# A nanobody against the GOLD domain of endoplasmic reticulum vesicle protein 25

The target was the GOLD domain of endoplasmic reticulum vesicle protein 25 from *Schizosaccharomyces pombe*.

Target sequence: PFCLREYVGEKNLVIVNLKTTGNMGDGQTLSMMITDSSGNTHSSIQNVLGEKSVAFDVDASAMLDICFLNTLTPGAIESEHKKRSVKLEFTVGADADDYSSLQKANNLEPVEADIRR

Starting nanobody: EVQLVESGGGLVKPGGSLRLSCAASGFAFRYLNMAWFRQAPGKEREFVSAILHDGSTYYADSVKGRFTISRDNAKNSLYLQMNSLRAEDTAVYYCARARSSNEYFGESDFRYWGQGTLVTVSS

Co-folded model of the target and the binder:
């Protein structure tokens, strides 16, 4: 699995925007899970494909783990070419009225990764 | 500060229609799931309808086909069109914002609530 770790201060809204590559039926399933150091699960998506937005409140300060796992679907053939590319934007704050405005100084830079099996 | 303000409630005869509105402020409205709940006198608050950030809609069985939930992200507003109203629809209707993008619609899955708007369906 591929994981990002991000600190979030208390009493914030967290927004995670994803853009992934791949097509339905390409033999891959990309899952995502967002958890924190206290063991809370904030999001769990079993098949992320295309564009997806996830939002959740954080009450107390937390270290978040944002993890991706790429798995083969039943009957698919393993290959080094099987991967999913993910562009991820992680944003903290209550005033995100527009996706483009989420790039304020307190926001993290977009992260791009190839998530292989 | 998160605020949710309902409006549009009132007295209507059985078979009539009302449109409820909820004005939202203080959060990134377009990213959050929103819902309507209702509470009749002496009863627990119950789920009515939800609309997810992606536009997907869900309805309690008792209102399917009669109520339509919608949202306008440009106006930070949530709506409930209520048609074919019945006496059992009499309740205070609450606008609610979900804690997360999860698809759970229990009362505890919603963090912020409006003060409610009364709908009375009576002859």
């Amino acid at each position: 699995p591929f994981c990002l770790r991000e600190y979030v201060g208390e009493k914030n809204l967290v927004i995670v925007n994803l853009k992934t590559t791949g097509n339905m039926g390409d033999g891959q399933t990309l899952s995502m899970m967002i958890t924190d150091s206290s063991g809370n699960t904030h999001s769990s998506i079993q098949n992320v494909l295309g564009e997806k937005s996830v939002a959740f409140d954080v009450d107390a300060s937390a270290m978040l783990d944002i993890c991706f796992l790429n798995t083969l679907t039943p009957g698919a053939i393993e290959s080094e070419h099987k991967k999913r590319s993910v562009k991820l934007e992680f944003t903290v704050g209550a005033d995100a009225d527009d996706y483009s405005s989420l790039q304020k100084a307190n926001n993290l830079e977009p992260v791009e990764a190839d998530i292989r099996r | 500060e998160v605020q949710l303000v309902e409006s549009g409630g009132g007295l209507v005869k059985p078979g009539g229609s009302l449109r409820l509105s909820c004005a939202a402020s203080g959060f990134a409205f377009r990213y959050l799931n929103m819902a309507w709940f209702r509470q009749a006198p002496g009863k627990e608050r119950e789920f009515v309808s939800a609309i997810l950030h992606d536009g997907s809609t869900y309805y309690a069985d008792s209102v399917k086909g009669r109520f339509t939930i919608s949202r306008d992200n440009a106006k930070n507003s949530l709506y409930l069109q209520m048609n074919s109203l019945r006496a059992e629809d009499t309740a205070v209707y609450y606008c609610a914002r979900a804690r997360s993008s999860n698809e759970y619609f229990g009362e505890s899955d919603f963090r912020y609530w409006g003060q409610g708007t009364l709908v009375t369906v009576s002859s």

All structures and binding effects here were computed, and would need experiments to confirm them.

## G26Y/A28N/R30I

These changes lay in the binder's CDR1 (residues are numbered sequentially). Gly26 grazed target Ala94, Ala28 shared a backbone hydrogen bond with Ala94 and rested on target Ala96, and Arg30 had no lasting contact. Should all three be changed, the prediction ran, recognition would deteriorate.

Tyr26 took over target Ala96, Asn28 moved to target Leu13 and Tyr99, and the binder shifted. Lost packing against target Ser53 and Val54 may have outweighed the gains.

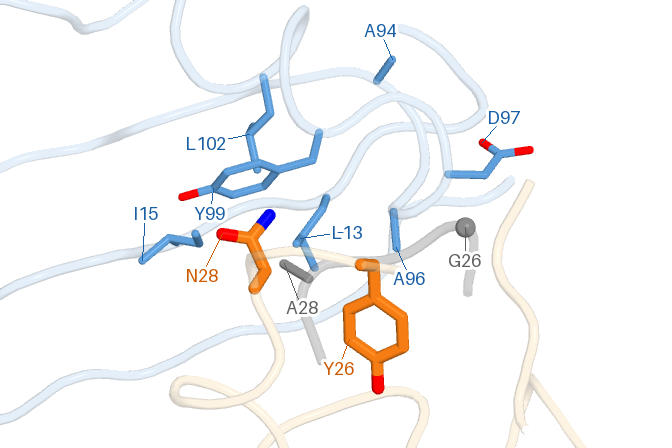
A28N and G26Y near target Leu13, Ala96 and Tyr99, with old side chains gray, new ones orange and target residues blue. Here and below, any dashes link polar atoms that lie close in one sampled model; the text counts only contacts that most of the models share.

## R97H/N102S

In CDR3, Arg97 formed a salt bridge with target Asp57, while Asn102 had no regular partner. Against the target, R97H/N102S made for a far worse predicted binder.

No reliable binding geometry emerged. Histidine, shorter and mostly neutral, probably could not replace the salt bridge, although this variant did not separate the two changes.

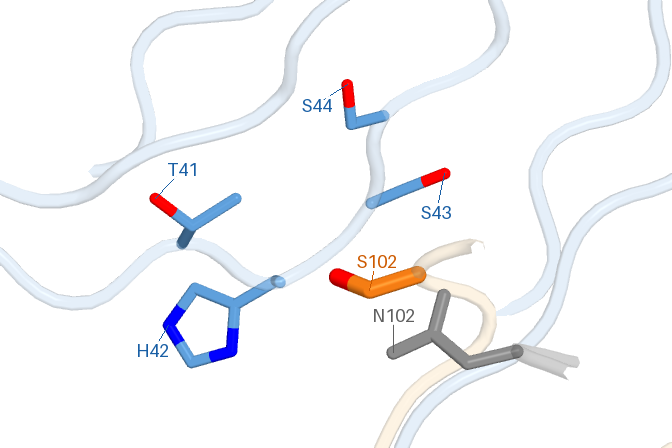
N102S near target Thr41, His42, Ser43 and Ser44.

## A28I/S101N/N102S

Alongside Ala28, on target Ala94 and Ala96, and the unengaged Asn102, this variant altered CDR3's Ser101, which touched target Val54 and hydrogen-bonded to the Ala55 backbone. With these swapped in, the binder probably ended up weaker in the model.

Ile28 and Asn101 preserved the backbone bonds, and Asn101 added a hydrogen bond to target Ser53, although binder His53 stopped packing there. The contacts offered no clear explanation.

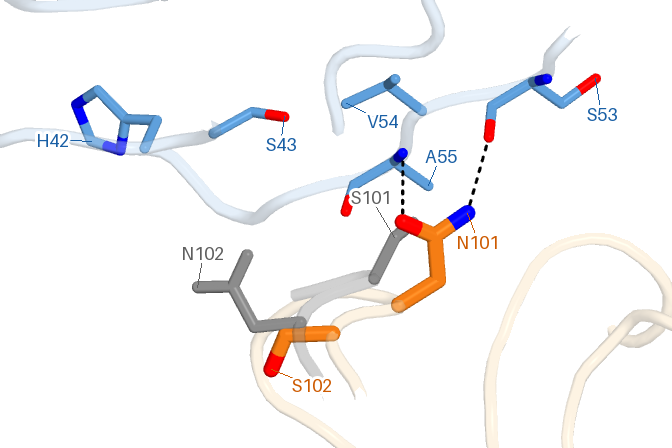
S101N and N102S near target His42, Ser53, Val54 and Ala55.

## R99Y

Arg99 in CDR3 paired backbone to backbone with target Asp57. The R99Y variant was predicted to associate slightly less readily than the running best, still the starting design.

That bond survived, as it needs no particular side chain. The small cost may have come from packing lost elsewhere, along target Ser53, Val54 and Ala55.

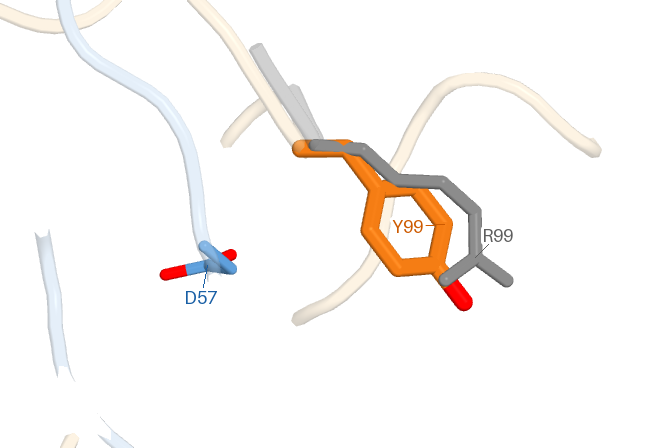
R99Y beside target Asp57.

## F27V/A28L

In CDR1, Phe27 brushed target Ala94, while Ala28 contacted target Ala94 and Ala96. Should F27V/A28L be made, recognition was expected to deteriorate.

Val27 bonded to the backbone of target Asp97, and Leu28 reached target Ile15, Tyr99 and Leu102. However, packing on target Leu13, Ser53 and Val54 was lost, suggesting that the loop gained its new contacts at the expense of others.

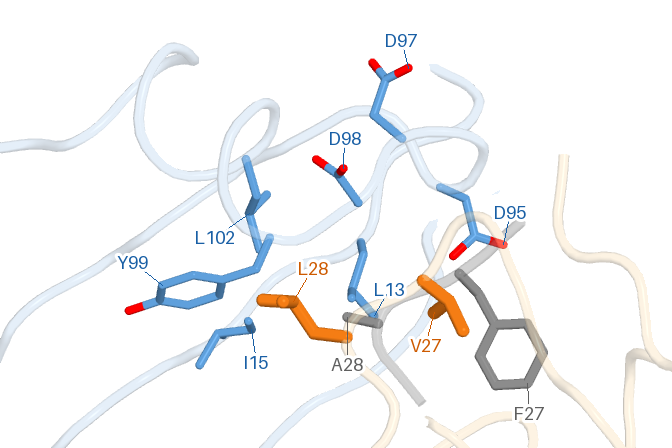
A28L and F27V near target Ile15, Asp97, Tyr99 and Leu102.

## L32F/S101T/R111K

CDR1's Leu32 lay against target Leu13 and Ala55. In CDR3, Ser101 held target Val54 and Ala55, and Arg111 formed salt bridges with target Asp57 and Asp59. Together the changes made for a far worse computed binder.

The complex could not be modelled with confidence. Phenylalanine may have crowded its site, or lysine may have spanned the two carboxylates less well than arginine's broad guanidinium group.

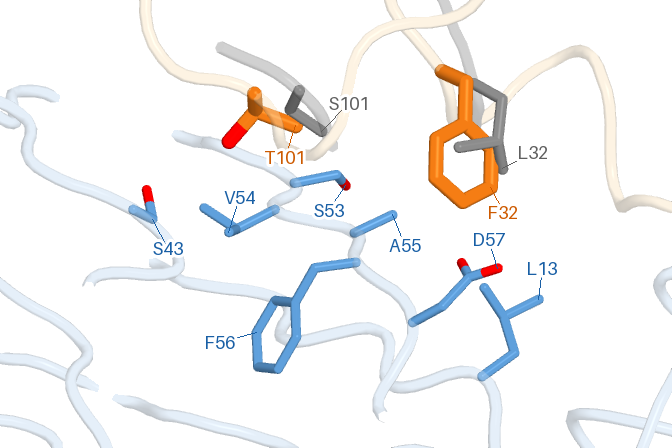
L32F and S101T near target Leu13, Val54 and Ala55.

## S100Q

Ser100 in CDR3 rested on target Phe56. With glutamine swapped in, the design was predicted to bind much like the running best.

The longer side chain also reached target His42, but packing on target Ser53 and the backbone bond to target Asp57 disappeared. Gains and losses plausibly cancelled, and the change was not kept.

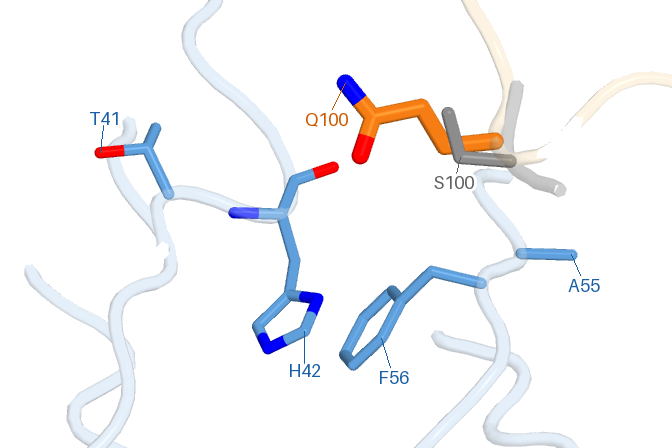
S100Q near target His42 and Phe56.

## G26M/Y31M/L32I

Within CDR1, Gly26 grazed target Ala94, Tyr31 covered target Ile15 and Ser53, and Leu32 met target Leu13 and Ala55. This variant was predicted to associate less readily than the running best.

Met26 only skimmed target Asp95 and Ala96, Met31 retained just Ile15, and Ile32 just Leu13. Losing the aromatic ring and moving the aliphatic branch may have loosened the hold on target Ser53 and Ala55.

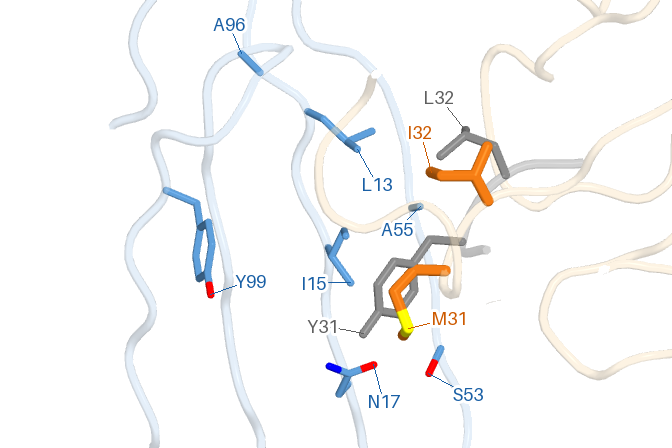
Y31M and L32I near target Leu13, Ile15, Ser53 and Ala55.

## S101T/N102M

Binder Ser101 lay along target Val54 and Ala55, while its neighbour Asn102 lacked a stable contact. Should both changes be made, recognition was predicted to improve, and this variant became the running best.

Thr101 kept serine's hydrogen bonds and added packing on target Ala55, while Met102 lay across target Thr41, His42 and Ser43. Threonine retains a hydroxyl while adding a methyl, and the long, flexible methionine likely exploited surface that asparagine had left unused.

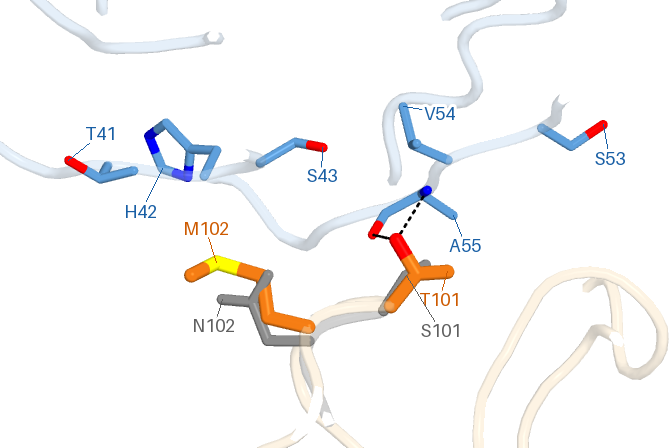
S101T and N102M near target Thr41, His42, Ser43, Val54 and Ala55.

## T101I/M102H

The newly installed Thr101 engaged target Val54 and Ala55, and Met102 covered target Thr41 to Ser43. Replacing both made for a far worse predicted binder.

No dependable placement was found. Isoleucine resembles threonine in its branching but lacks the hydroxyl, and histidine is less pliable than methionine; either difference could have mattered.

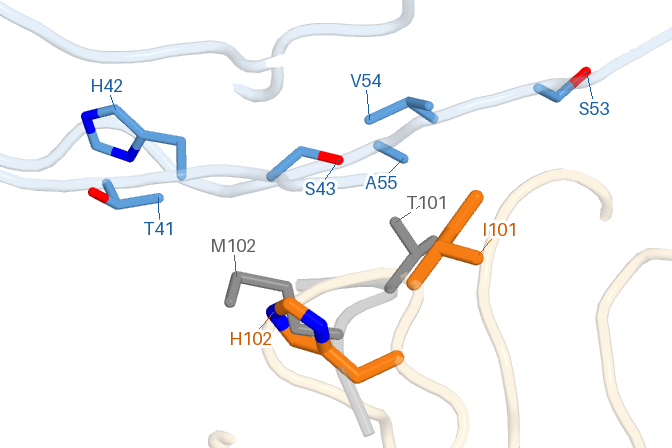
T101I and M102H near target Thr41, His42, Ser43 and Ala55.

## G26H

In the running best, binder Gly26 now shared a backbone hydrogen bond with target Asp97. With histidine swapped in, predicted binding ended up about the same, and glycine stayed.

His26 found no steady partner. Binder Phe27 settled against target Asp95 to Asp97, perhaps offsetting the packing that binder Leu32 lost.

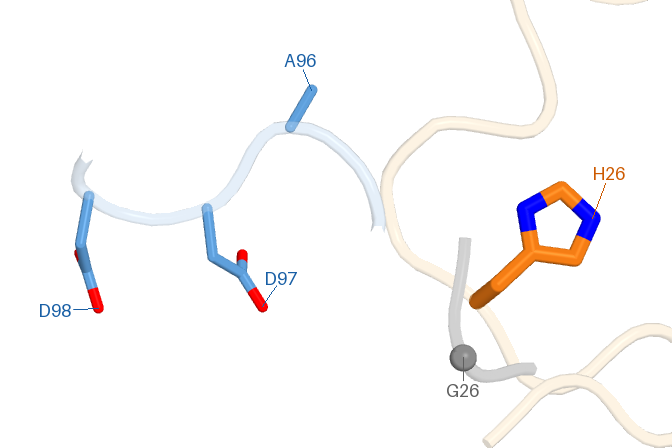
G26H near target Ala96, Asp97 and Asp98.

## A28I/R30F/R99K

Binder Ala28 now rested on target Tyr99, which binder Arg30 brushed, and binder Arg99 paired with the backbone of target Asp57. The variant was computed to associate less readily than the running best.

Ile28 contacted target Ala96, Tyr99 and Leu102, Phe30 remained unengaged, and Lys99 kept the backbone bond. Binder Leu32 lost target Ala55, possibly another cost of rearranging CDR1.

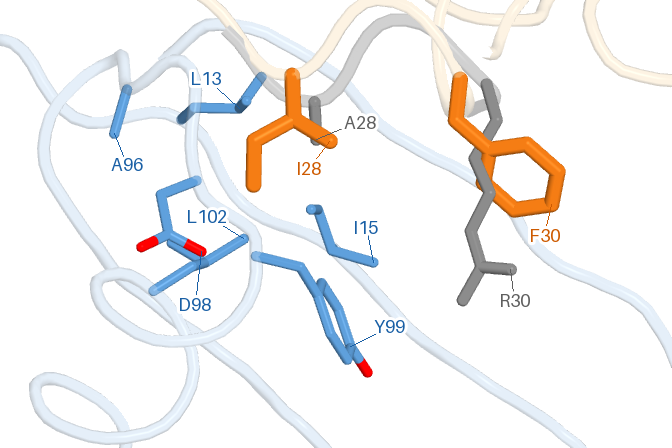
A28I and R30F near target Ala96, Tyr99 and Leu102.

## M102G

Binder Met102 spanned target Thr41, His42 and Ser43. Should it become glycine, recognition was expected to deteriorate.

Gly102 held none of those contacts, the binder shifted, and the backbone bond to target Asp57 was lost. This single change supported a role for methionine's packing, although glycine's flexibility may also have unsettled CDR3.

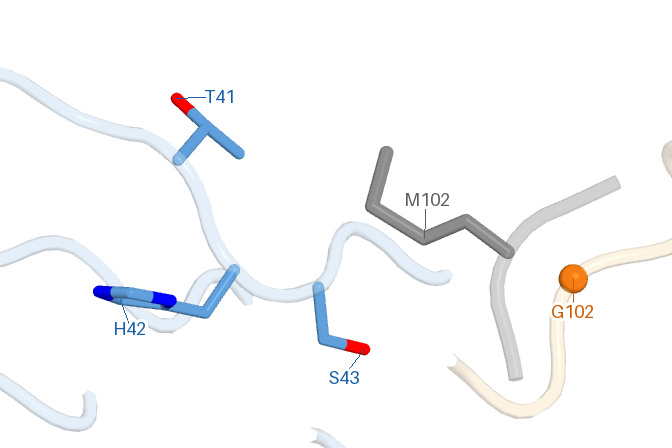
M102G near target Thr41, His42 and Ser43.

## G26K

Binder Gly26 met target Asp97 through its backbone alone. Against the target, G26K made for a slightly better predicted binder and was carried forward.

Lys26 packed against Asp97 and formed a salt bridge with it. A positive charge probably suited this aspartate-rich stretch of the target.

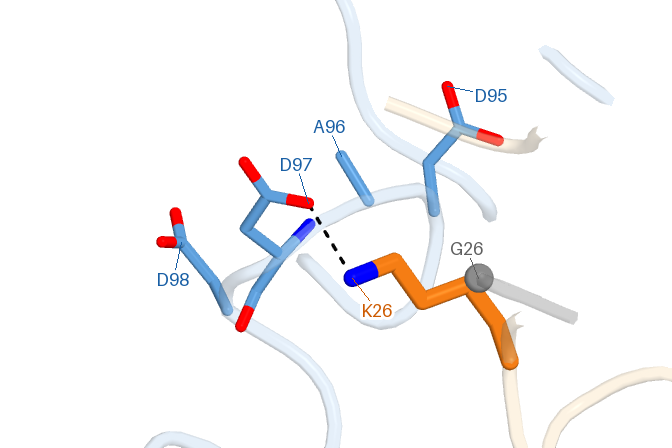
G26K near target Asp95, Ala96, Asp97 and Asp98.

## K26G/A28P/H53N

Binder Lys26 paired with target Asp97, Ala28 touched target Tyr99, and His53 in CDR2 only grazed target Ser53. With all three swapped, the design ended up a stronger predicted binder and became the running best.

Gly26 gave up the salt bridge, but Pro28 nestled against target Leu13 and Ile15, and Asn53 hydrogen-bonded to the backbone of target Ser53. Proline may have stiffened CDR1 over this hydrophobic patch, though no change could be credited alone.

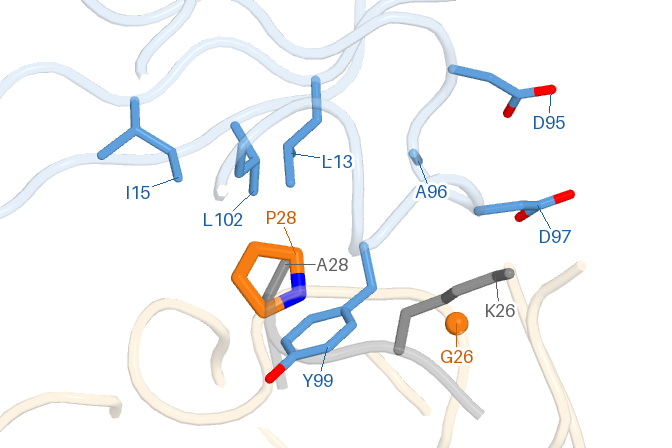
A28P and K26G near target Leu13, Ile15, Asp97 and Tyr99.

## R97H

Binder Arg97 still formed its salt bridge with target Asp57. The R97H variant was predicted to associate far less readily than the running best.

His97 made no lasting contact. The binder shifted, its Leu32 lost target Leu13 and Ala55, and its Arg111 approached the like-charged target Lys11. Isolated here, the change suggested that the salt bridge anchored the whole arrangement.

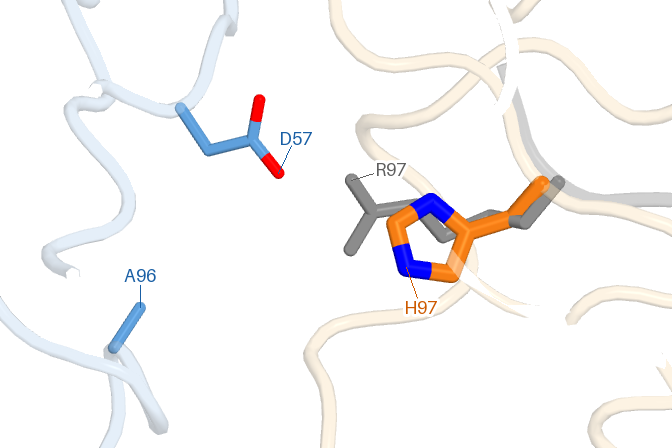
R97H near target Asp57 and Ala96.

## The S101T/N102M/A28P/H53N design

The best design overall carried these four changes and was predicted to bind far better than the start, with moderate confidence in its modelled interface.

Final sequence: EVQLVESGGGLVKPGGSLRLSCAASGFPFRYLNMAWFRQAPGKEREFVSAILNDGSTYYADSVKGRFTISRDNAKNSLYLQMNSLRAEDTAVYYCARARSTMEYFGESDFRYWGQGTLVTVSS

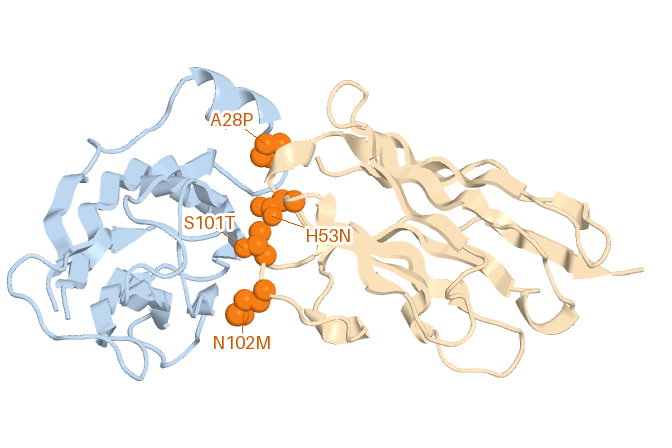
The whole final complex, with the target pale blue, the binder pale orange and side chains that differ from the start as orange spheres.

The predictions favored a binder that followed the target from Ser53 to Asp59. In CDR3, this meant arginines at 97 and 111 facing the aspartates, backbone pairing at 99 and 101, a small hydroxyl-bearing residue at 101, and a long, flexible hydrophobic one at 102. Binder Pro28, Tyr31 and Leu32 covered the patch around target Leu13 and Ile15, with Asn53 supplying a hydrogen bond nearby. Binder positions 26 and 100 allowed some variation.

The predictions disfavored histidine at 97 and glycine at 102. Variants with asparagine, leucine or isoleucine at 28, replacements at 31 or 32, or isoleucine at 101 also tended to fare worse, although these always came with other changes. Extra contacts around target Asp95 to Tyr99 did not appear to repay a loosened hold on the strand containing Ala55.